Side chain changes in a minibinder against an N-acetyltransferase

The target was an N-acetyltransferase from Actinomycetes, or possibly one domain of it: MENEISVVDAKERSRYEALDADGNLMGFVDYALHPGVISFLHAETLPDFRGRGVAGRIAVQSLDDARALGLRVKPACPYYQDFLAKHTEYADLVDAQ

The starting design was a minibinder of 84 residues: QEKFTKEEIEDFIAEFAKKIRAILEERKKSKDPKEVSRVLREILKSGLYIANNAKDKYKDDKELMKKVEEFKKFAYEVLKLINQ

Structure prediction before any mutation:
């Protein structure tokens, strides 16, 4: 079974978006930028796409991007707080102790 | 140690309030107001997390705490509206 999830940074809307193979929005994560920092404010998975790992795929892409761009991360939403607690490979990105 | 700066907190709660107001207007016109209410609950949770974080760190900043408490009152009013 192949479930395509494409994650893009929709900068014009200040959010990451997950799209299926047909271009339908599966979920998104709103963010805010401040000097040297990306803060993840709100995560949403649309009802038809729940249980497919959408939020996790967005989290991986957004955190990999943050590392590549040299940004510190502030998890302002519960999903990212839990994700970062479980995925210690990103712990060095977190801006607060 | 600070989790969010005062300026970040002010910006976040202003952005949350703006999004919530826009979604409330969308809810009035929506064919599926229960789904819009579900989205509102998730955004409200995110905003209240920020507001509570501010209280823990900035309790002595009267100007910021006024803004934070105003946001919390607004958020709870919206929760009441959509949970009836």
């Amino acid at each position: 079974m192949e479930n395509e999830i494409s994650v893009v940074d929709a900068k014009e809307r200040s959010r990451y978006e997950a799209l299926d193979a047909d271009g339908n929005l599966m979920g998104f994560v709103d963010y805010a930028l401040h000097p040297g920092v990306i803060s993840f404010l709100h995560a949403e998975t649309l009802p038809d796409f729940r249980g497919r790992g959408v939020a996790g795929r967005i989290a991986v892409q957004s955190l990999d991007d943050a590392r590549a761009l040299g940004l510190r991360v502030k998890p302002a939403c519960p999903y990212y707080q839990d994700f970062l607690a479980k995925h210690t490979e990103y712990a060095d990105l977190v801006d607060a102790q | 140690q600070e989790k969010f700066t005062k300026e970040e907190i002010e910006d976040f709660i202003a952005e949350f309030a703006k999004k919530i107001r826009a979604i409330l207007e969308e809810r009035k016109k929506s064919k599926d107001p229960k789904e819009v209410s579900r989205v509102l609950r998730e955004i409200l949770k995110s905003g209240l997390y920020i507001a509570n974080n501010a209280k823990d760190k900035y309790k002595d900043d009267k100007e910021l705490m006024k803004k934070v408490e105003e946001f919390k009152k607004f958020a709870y009013e919206v929760l009441k509206l959509i949970n009836q």

The site lay across the target's strands, including H34, L41 and K74, and reached past the loop residue A76 to P78 and Q81 on a helix. Target D30, E44 and R50 added further charges. The binder met this surface with its opening loop and first two helices.

All structures and outcomes here were computed, so statements about binding describe the predicted quality of an interface and were never checked by experiment. Each variant was compared with its parent, the best design up to that point.

The first variant, E2V+F12L, increased predicted affinity and became the parent. In the binder's opening loop, E2 had made no lasting contact, whereas valine rested against target K74 and P75. On helix 1, leucine kept the phenylalanine's contacts with target H34 and L41 but gave up A32 and S39. Elsewhere, binder E35 gained a salt bridge to target R50 and binder K45 reached target P78, while binder F4 left target A76. The valine's nonpolar packing may have helped, but the two changes cannot be credited separately.

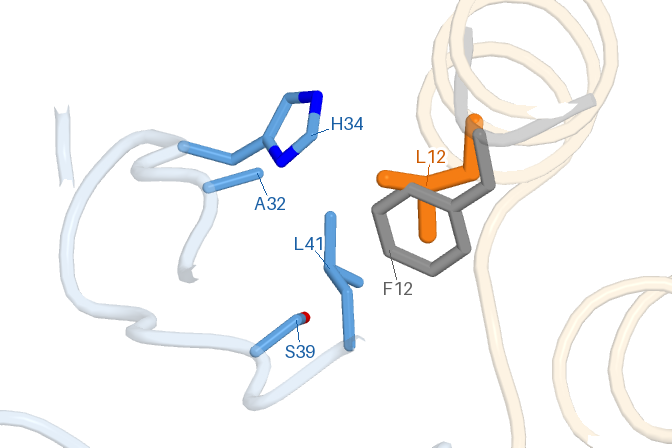
F12L beside target A32, H34, S39 and L41, with the old side chain in gray, the new one in orange and target residues in blue. In every panel, a dashed line is a polar contact in that particular model; only those that persist from model to model count as bonds in the text.

With E7G, predicted affinity decreased sharply. E7, near the start of helix 1, had only grazed target H34, yet the variant could not be placed reliably on the target. So light a contact does not explain the loss. An acidic residue tends to steady the first turn of a helix, and flexible glycine may have loosened it.

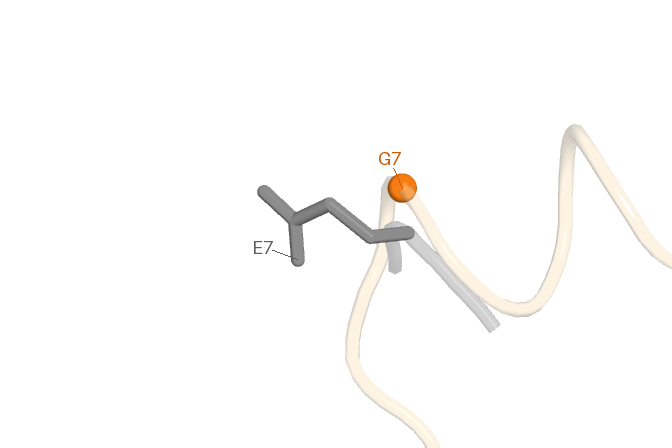
E7G, with the variant laid onto the parent's pose and no target residue near enough to draw.

Predicted affinity was also far lower for E8N+R38V. Binder E8 had lain against target H34 and K74, forming a salt bridge with the lysine, while R38 on helix 2 had sat near the like charge of target R50. No dependable binding arrangement emerged. Removing a repulsion would ordinarily help, so neutral asparagine's inability to keep the salt bridge seemed the likelier cause.

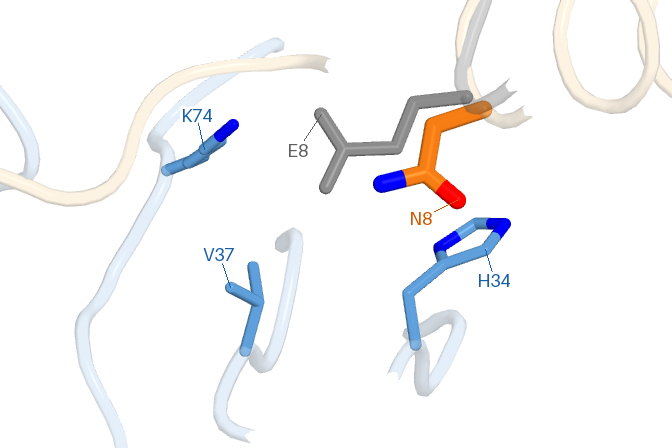
E8N overlaid on the parent's pose, with target H34, V37 and K74.

V2K+Y49F brought a large decrease in predicted affinity. In the parent, V2 had touched target K74 and P75, and Y49 on helix 2 had covered target A76 and Q81. The variant's position was too uncertain for new contacts to be read. Lysine could have been repelled by target K74, and phenylalanine lacked the hydroxyl that suits a polar neighbor like Q81. Either might have contributed.

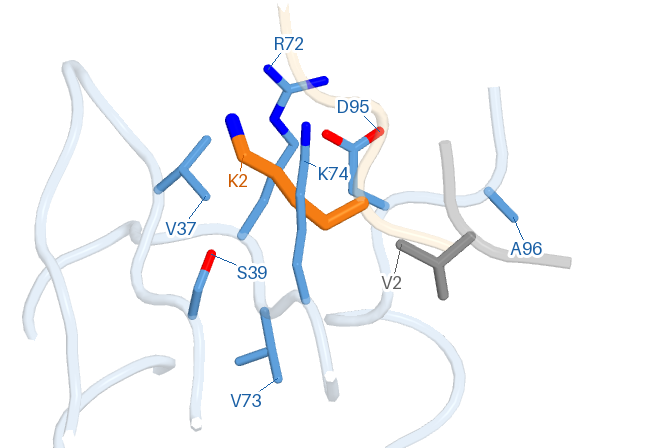
V2K overlaid on the parent's pose, with target V37, S39, R72, V73, K74, D95 and A96.

E8M, made alone, left predicted affinity much lower. Methionine is long enough to mimic the glutamate's packing against target H34 and K74, but it has no charge to pair with the lysine, and the model found no convincing complex. Packing alone apparently could not do the job of E8.

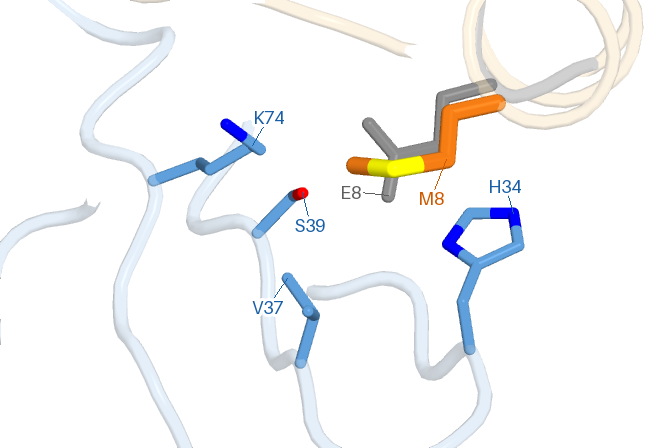
E8M with target H34, V37, S39 and K74.

Next came T5D+R38Y, and predicted affinity decreased steeply. Binder position 5, in the opening loop, exchanged a faint contact with target K74 for one with Q97. The new tyrosine removed the charge repulsion with target R50, hydrogen bonded to both R50 and E44, and leaned on E44. But the binder shifted: V2 and K3 lost their hold on target K74, and E8 came off target H34. The gains, which included V2 reaching target Q81 and V94, seemed a poor trade for the original arrangement.

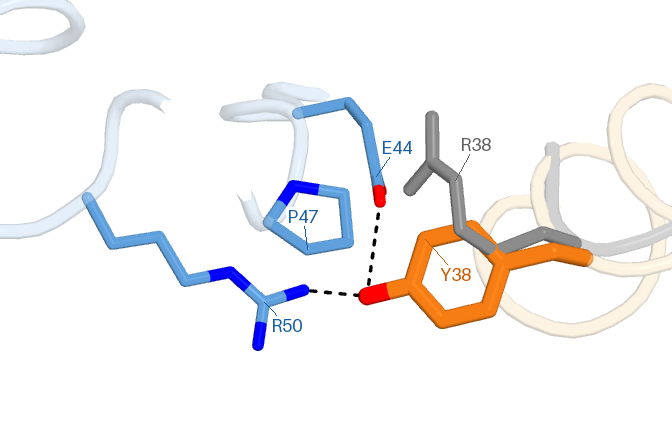
R38Y with target E44, P47 and R50, the parent laid onto the variant's pose.

For D11Y+Y49M, predicted affinity was far lower than the parent's. D11 on helix 1 had hydrogen bonded to target H34. Tyrosine instead packed against target A32 and H34 and bonded to the backbone of L33. Methionine at binder position 49 stayed on target Q81 but swapped A76 for C77 and P78. Again the binder moved, pulling V2 from target K74 and both E8 and L12 from target H34, which may have outweighed the added packing.

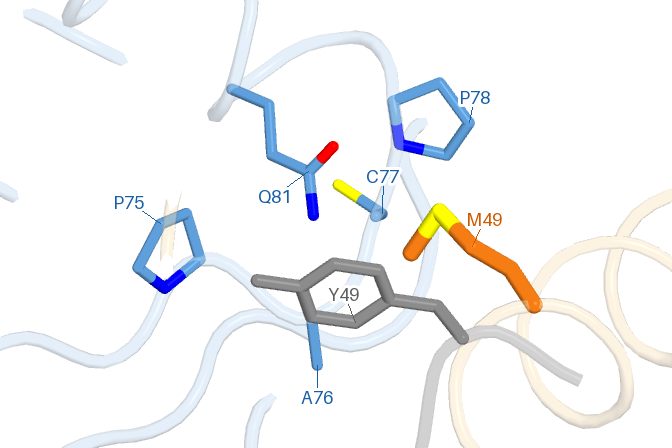
Y49M with target P75, A76, C77, P78 and Q81.

D11E+Y58P decreased predicted affinity by a wide margin. The longer acid at position 11 still touched target H34 but traded its hydrogen bond for a salt bridge to target K74. In the altered pose, binder V2 and K3 lost their contacts with that lysine, and E8 left target H34. Binder position 58, in a loop, had no stable contact before or after. Glutamate may have drawn the helix out of place, or proline may have strained the loop.

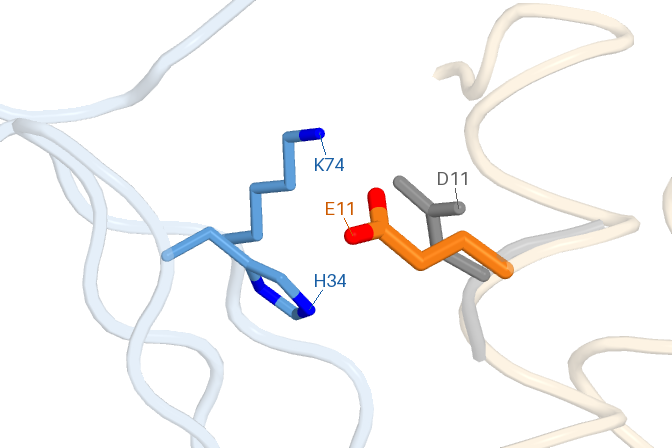
D11E with target H34 and K74, the parent laid onto the variant's pose.

The single change K45Y gave much lower predicted affinity. The lysine, on helix 2, had rested on target P78, and with tyrosine there the binder had no well-defined placement. Aromatic rings often stack well on proline, so the old contact does not account for this. Perhaps the rigid ring could not fit where a flexible chain had.

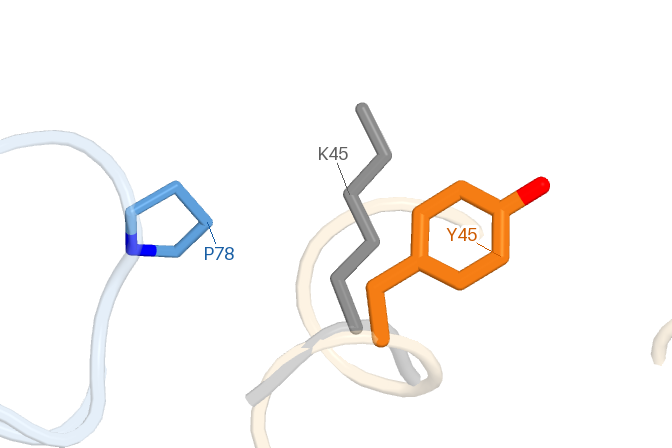
K45Y overlaid on the parent's pose, with target P78.

Predicted affinity decreased with E8S. The short, neutral serine only brushed target K74, losing both the salt bridge and the packing on target H34. The binder slid so that its D11 paired with K74 instead, while V2, K3 and F4 lost their contacts with the lysine. A salt bridge from a different position was apparently no substitute.

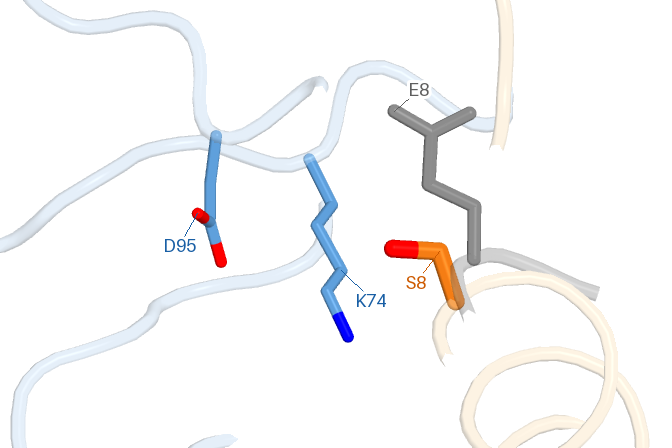
E8S with target K74 and D95, the parent laid onto the variant's pose.

With E15I, predicted affinity increased greatly, and this variant became the parent. Glutamate and isoleucine alike made only glancing contact from helix 1 with target A32 and L41, so the contacts do not explain the gain. Both target residues are nonpolar, and isoleucine may have spared the cost of holding a charge beside them, partly shielded from water.

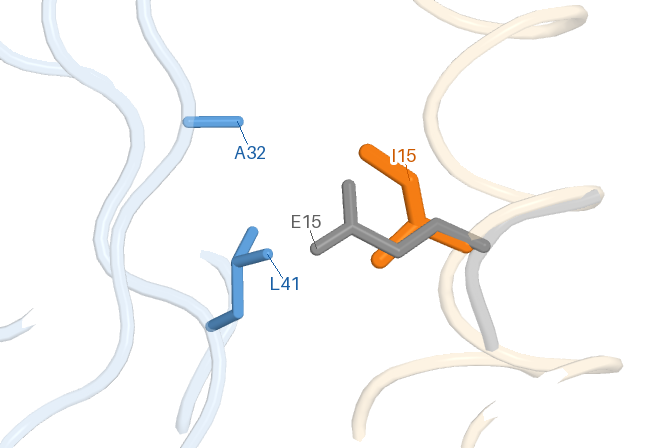
E15I with target A32 and L41.

K59S+K62P left predicted affinity about the same, and the parent was kept. Binder position 59 lay in a loop and position 62 in helix 3. Neither engaged the target before or after, which probably explains why even a proline was tolerated.

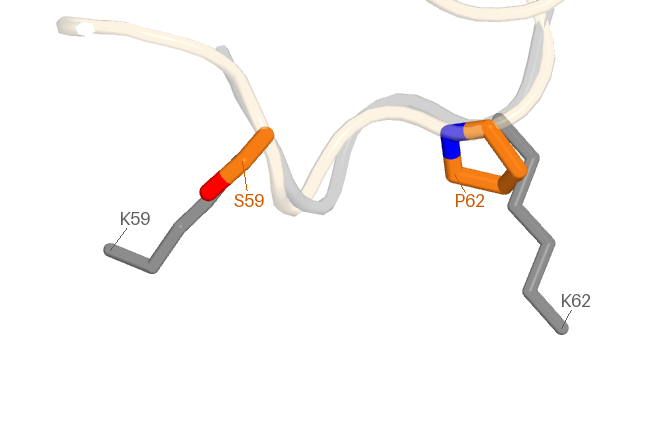
K59S+K62P, with no target residue near enough to draw.

Predicted affinity was essentially unchanged by K3Y, which was not carried forward. Both residues lay against target Q97 and made a backbone hydrogen bond to target K74, a bond that needs no particular side chain. A new backbone pairing between binder Q1 and target Q97 brought no evident benefit.

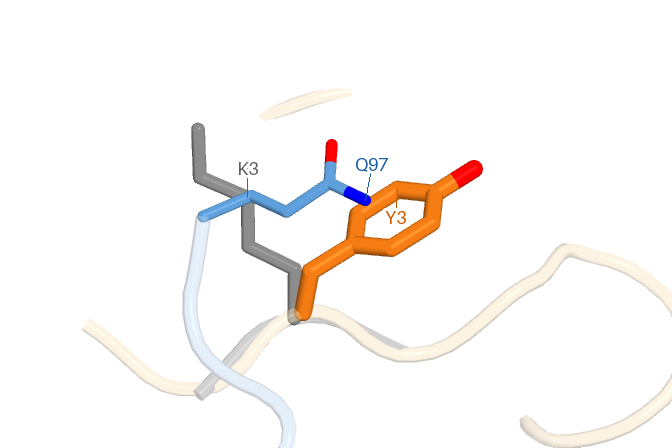
K3Y with target Q97.

I23K+I50V had higher predicted affinity and took over as the parent. I23 on helix 1 had lacked a regular partner, but lysine reached target E44 and formed a salt bridge. The unfavorable approach of binder E35 to that same acid also disappeared. On helix 2, shortening I50 to valine reduced its packing on target A76 to a light touch. Better charge pairing was the more plausible source of the gain, though neither change was tested alone.

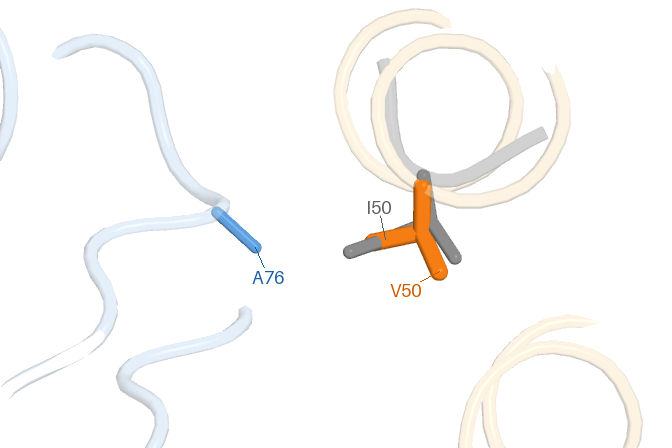
I50V with target A76.

After E8D+L12R, predicted affinity was far lower. Binder E8 had held target H34 and K74, and L12 had sat on target H34 and L41, but the variant yielded no trustworthy pose. Aspartate kept the charge with less reach, while arginine brought a long, charged side chain to a partly nonpolar patch. Either could have unseated helix 1.

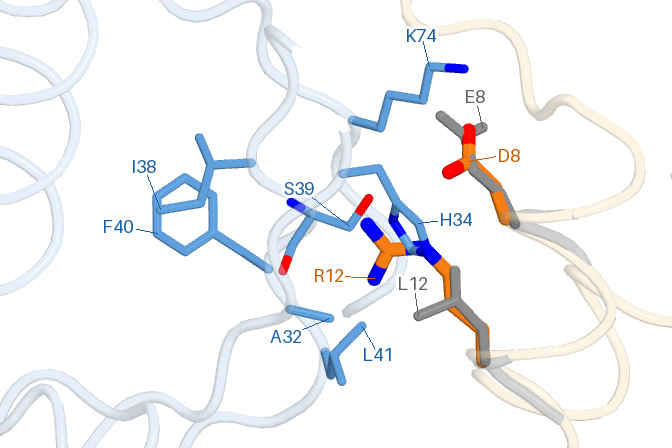
E8D+L12R overlaid on the parent's pose, with target A32, H34, I38, S39, F40, L41 and K74.

E7D+R38V made little difference to predicted affinity, so the parent stayed. Aspartate skimmed target H34 as glutamate had, consistent with either acid serving at the start of helix 1. Valine removed the like charge near target R50 but found no partner of its own. Its tolerance here suggested that E8N had been the damaging half of E8N+R38V, although the parents differed.

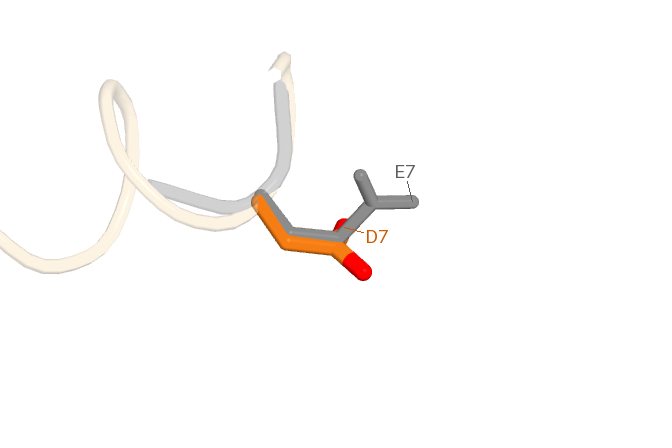
E7D, with no target residue near enough to draw.

Predicted affinity was lower for D11L+Y49E. Leucine touched target H34 but could not hydrogen bond to it as D11 had. Glutamate made the opposite trade, bonding to target Q81 while giving up the tyrosine's packing on A76 and Q81. Binder L12 picked up target S39, but binder S46 lost its hydrogen bond to the backbone of target L41. Any of these losses could have mattered.

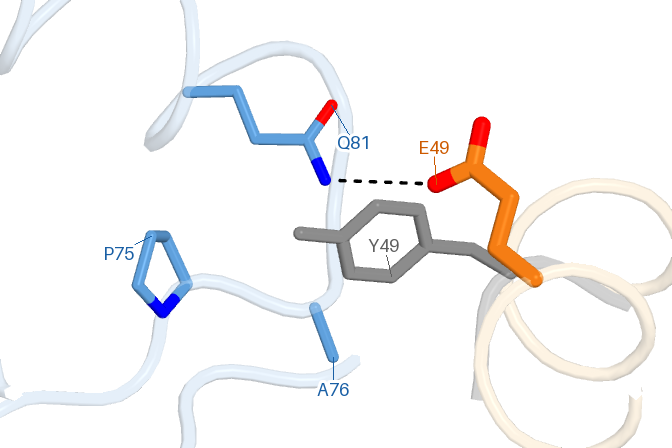
Y49E with target P75, A76 and Q81.

With L12H+V39N, predicted affinity held roughly level, and the changes were not kept. Histidine stayed on target L41 and left H34 for S39, to which it hydrogen bonded. On helix 2, asparagine preserved the valine's contact with target E44 and added a hydrogen bond. Binder I15 also settled closer to target L41. Polar groups must shed water to bond at an interface, so the new interactions may only have repaid that cost.

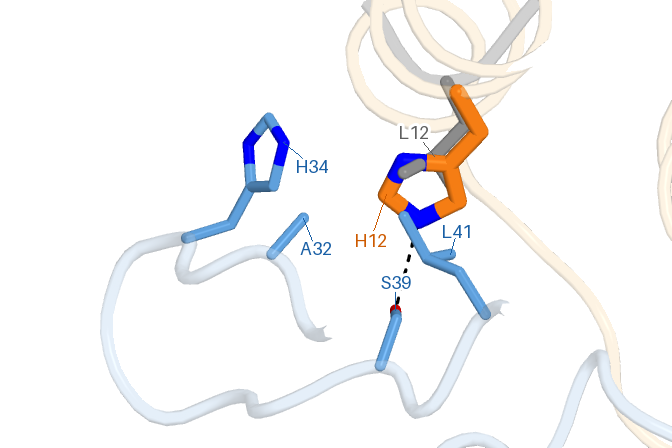
L12H with target A32, H34, S39 and L41.

The best design overall carried E2V+F12L+E15I+I23K+I50V, with a confidently modelled interface and far higher predicted affinity than the start: QVKFTKEEIEDLIAIFAKKIRAKLEERKKSKDPKEVSRVLREILKSGLYVANNAKDKYKDDKELMKKVEEFKKFAYEVLKLINQ

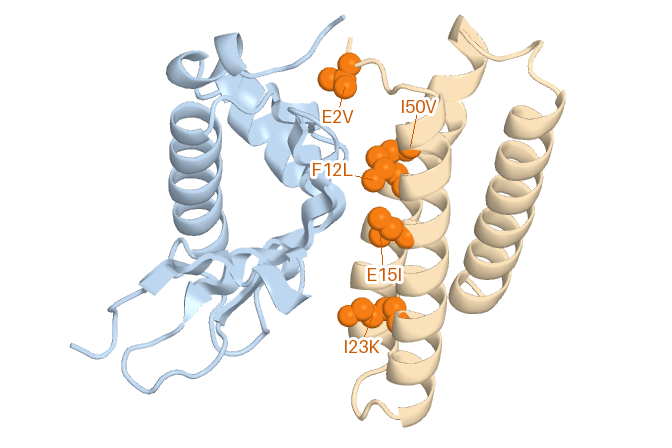
The whole final complex, with the target in pale blue, the binder in pale orange and the side chains that differ from the start as orange spheres.

Taken together, the predictions favored a binder anchored around target K74 and H34. Glutamate at binder position 8 touched both, and every variant that replaced it had lower predicted affinity. Around it, the preferred arrangement had a small nonpolar V2, the backbone of position 3 and the ring of F4 against the lysine, with a short acid, D11, hydrogen bonded to the histidine. Near target L41, the predictions favored nonpolar side chains at binder positions 12, 15 and 16. Isoleucine at 15 was the clearest individual gain, and histidine at 12 was tolerated in a paired change.

Farther along, the favored design matched charges, setting binder K19 against target D30, K23 against target E44 and E35 against target R50. Its second helix put nonpolar I43 on target H42, the small polar S46 against the target backbone and aromatic Y49 on target A76 and Q81. The predictions argued against glycine at binder position 7 and tyrosine at 45. Less certainly, since these came in pairs, they also disfavored positive charge at 2 or 12 and replacing D11 or Y49. They did not reward new contacts that came with moving the binder's opening loop off target K74.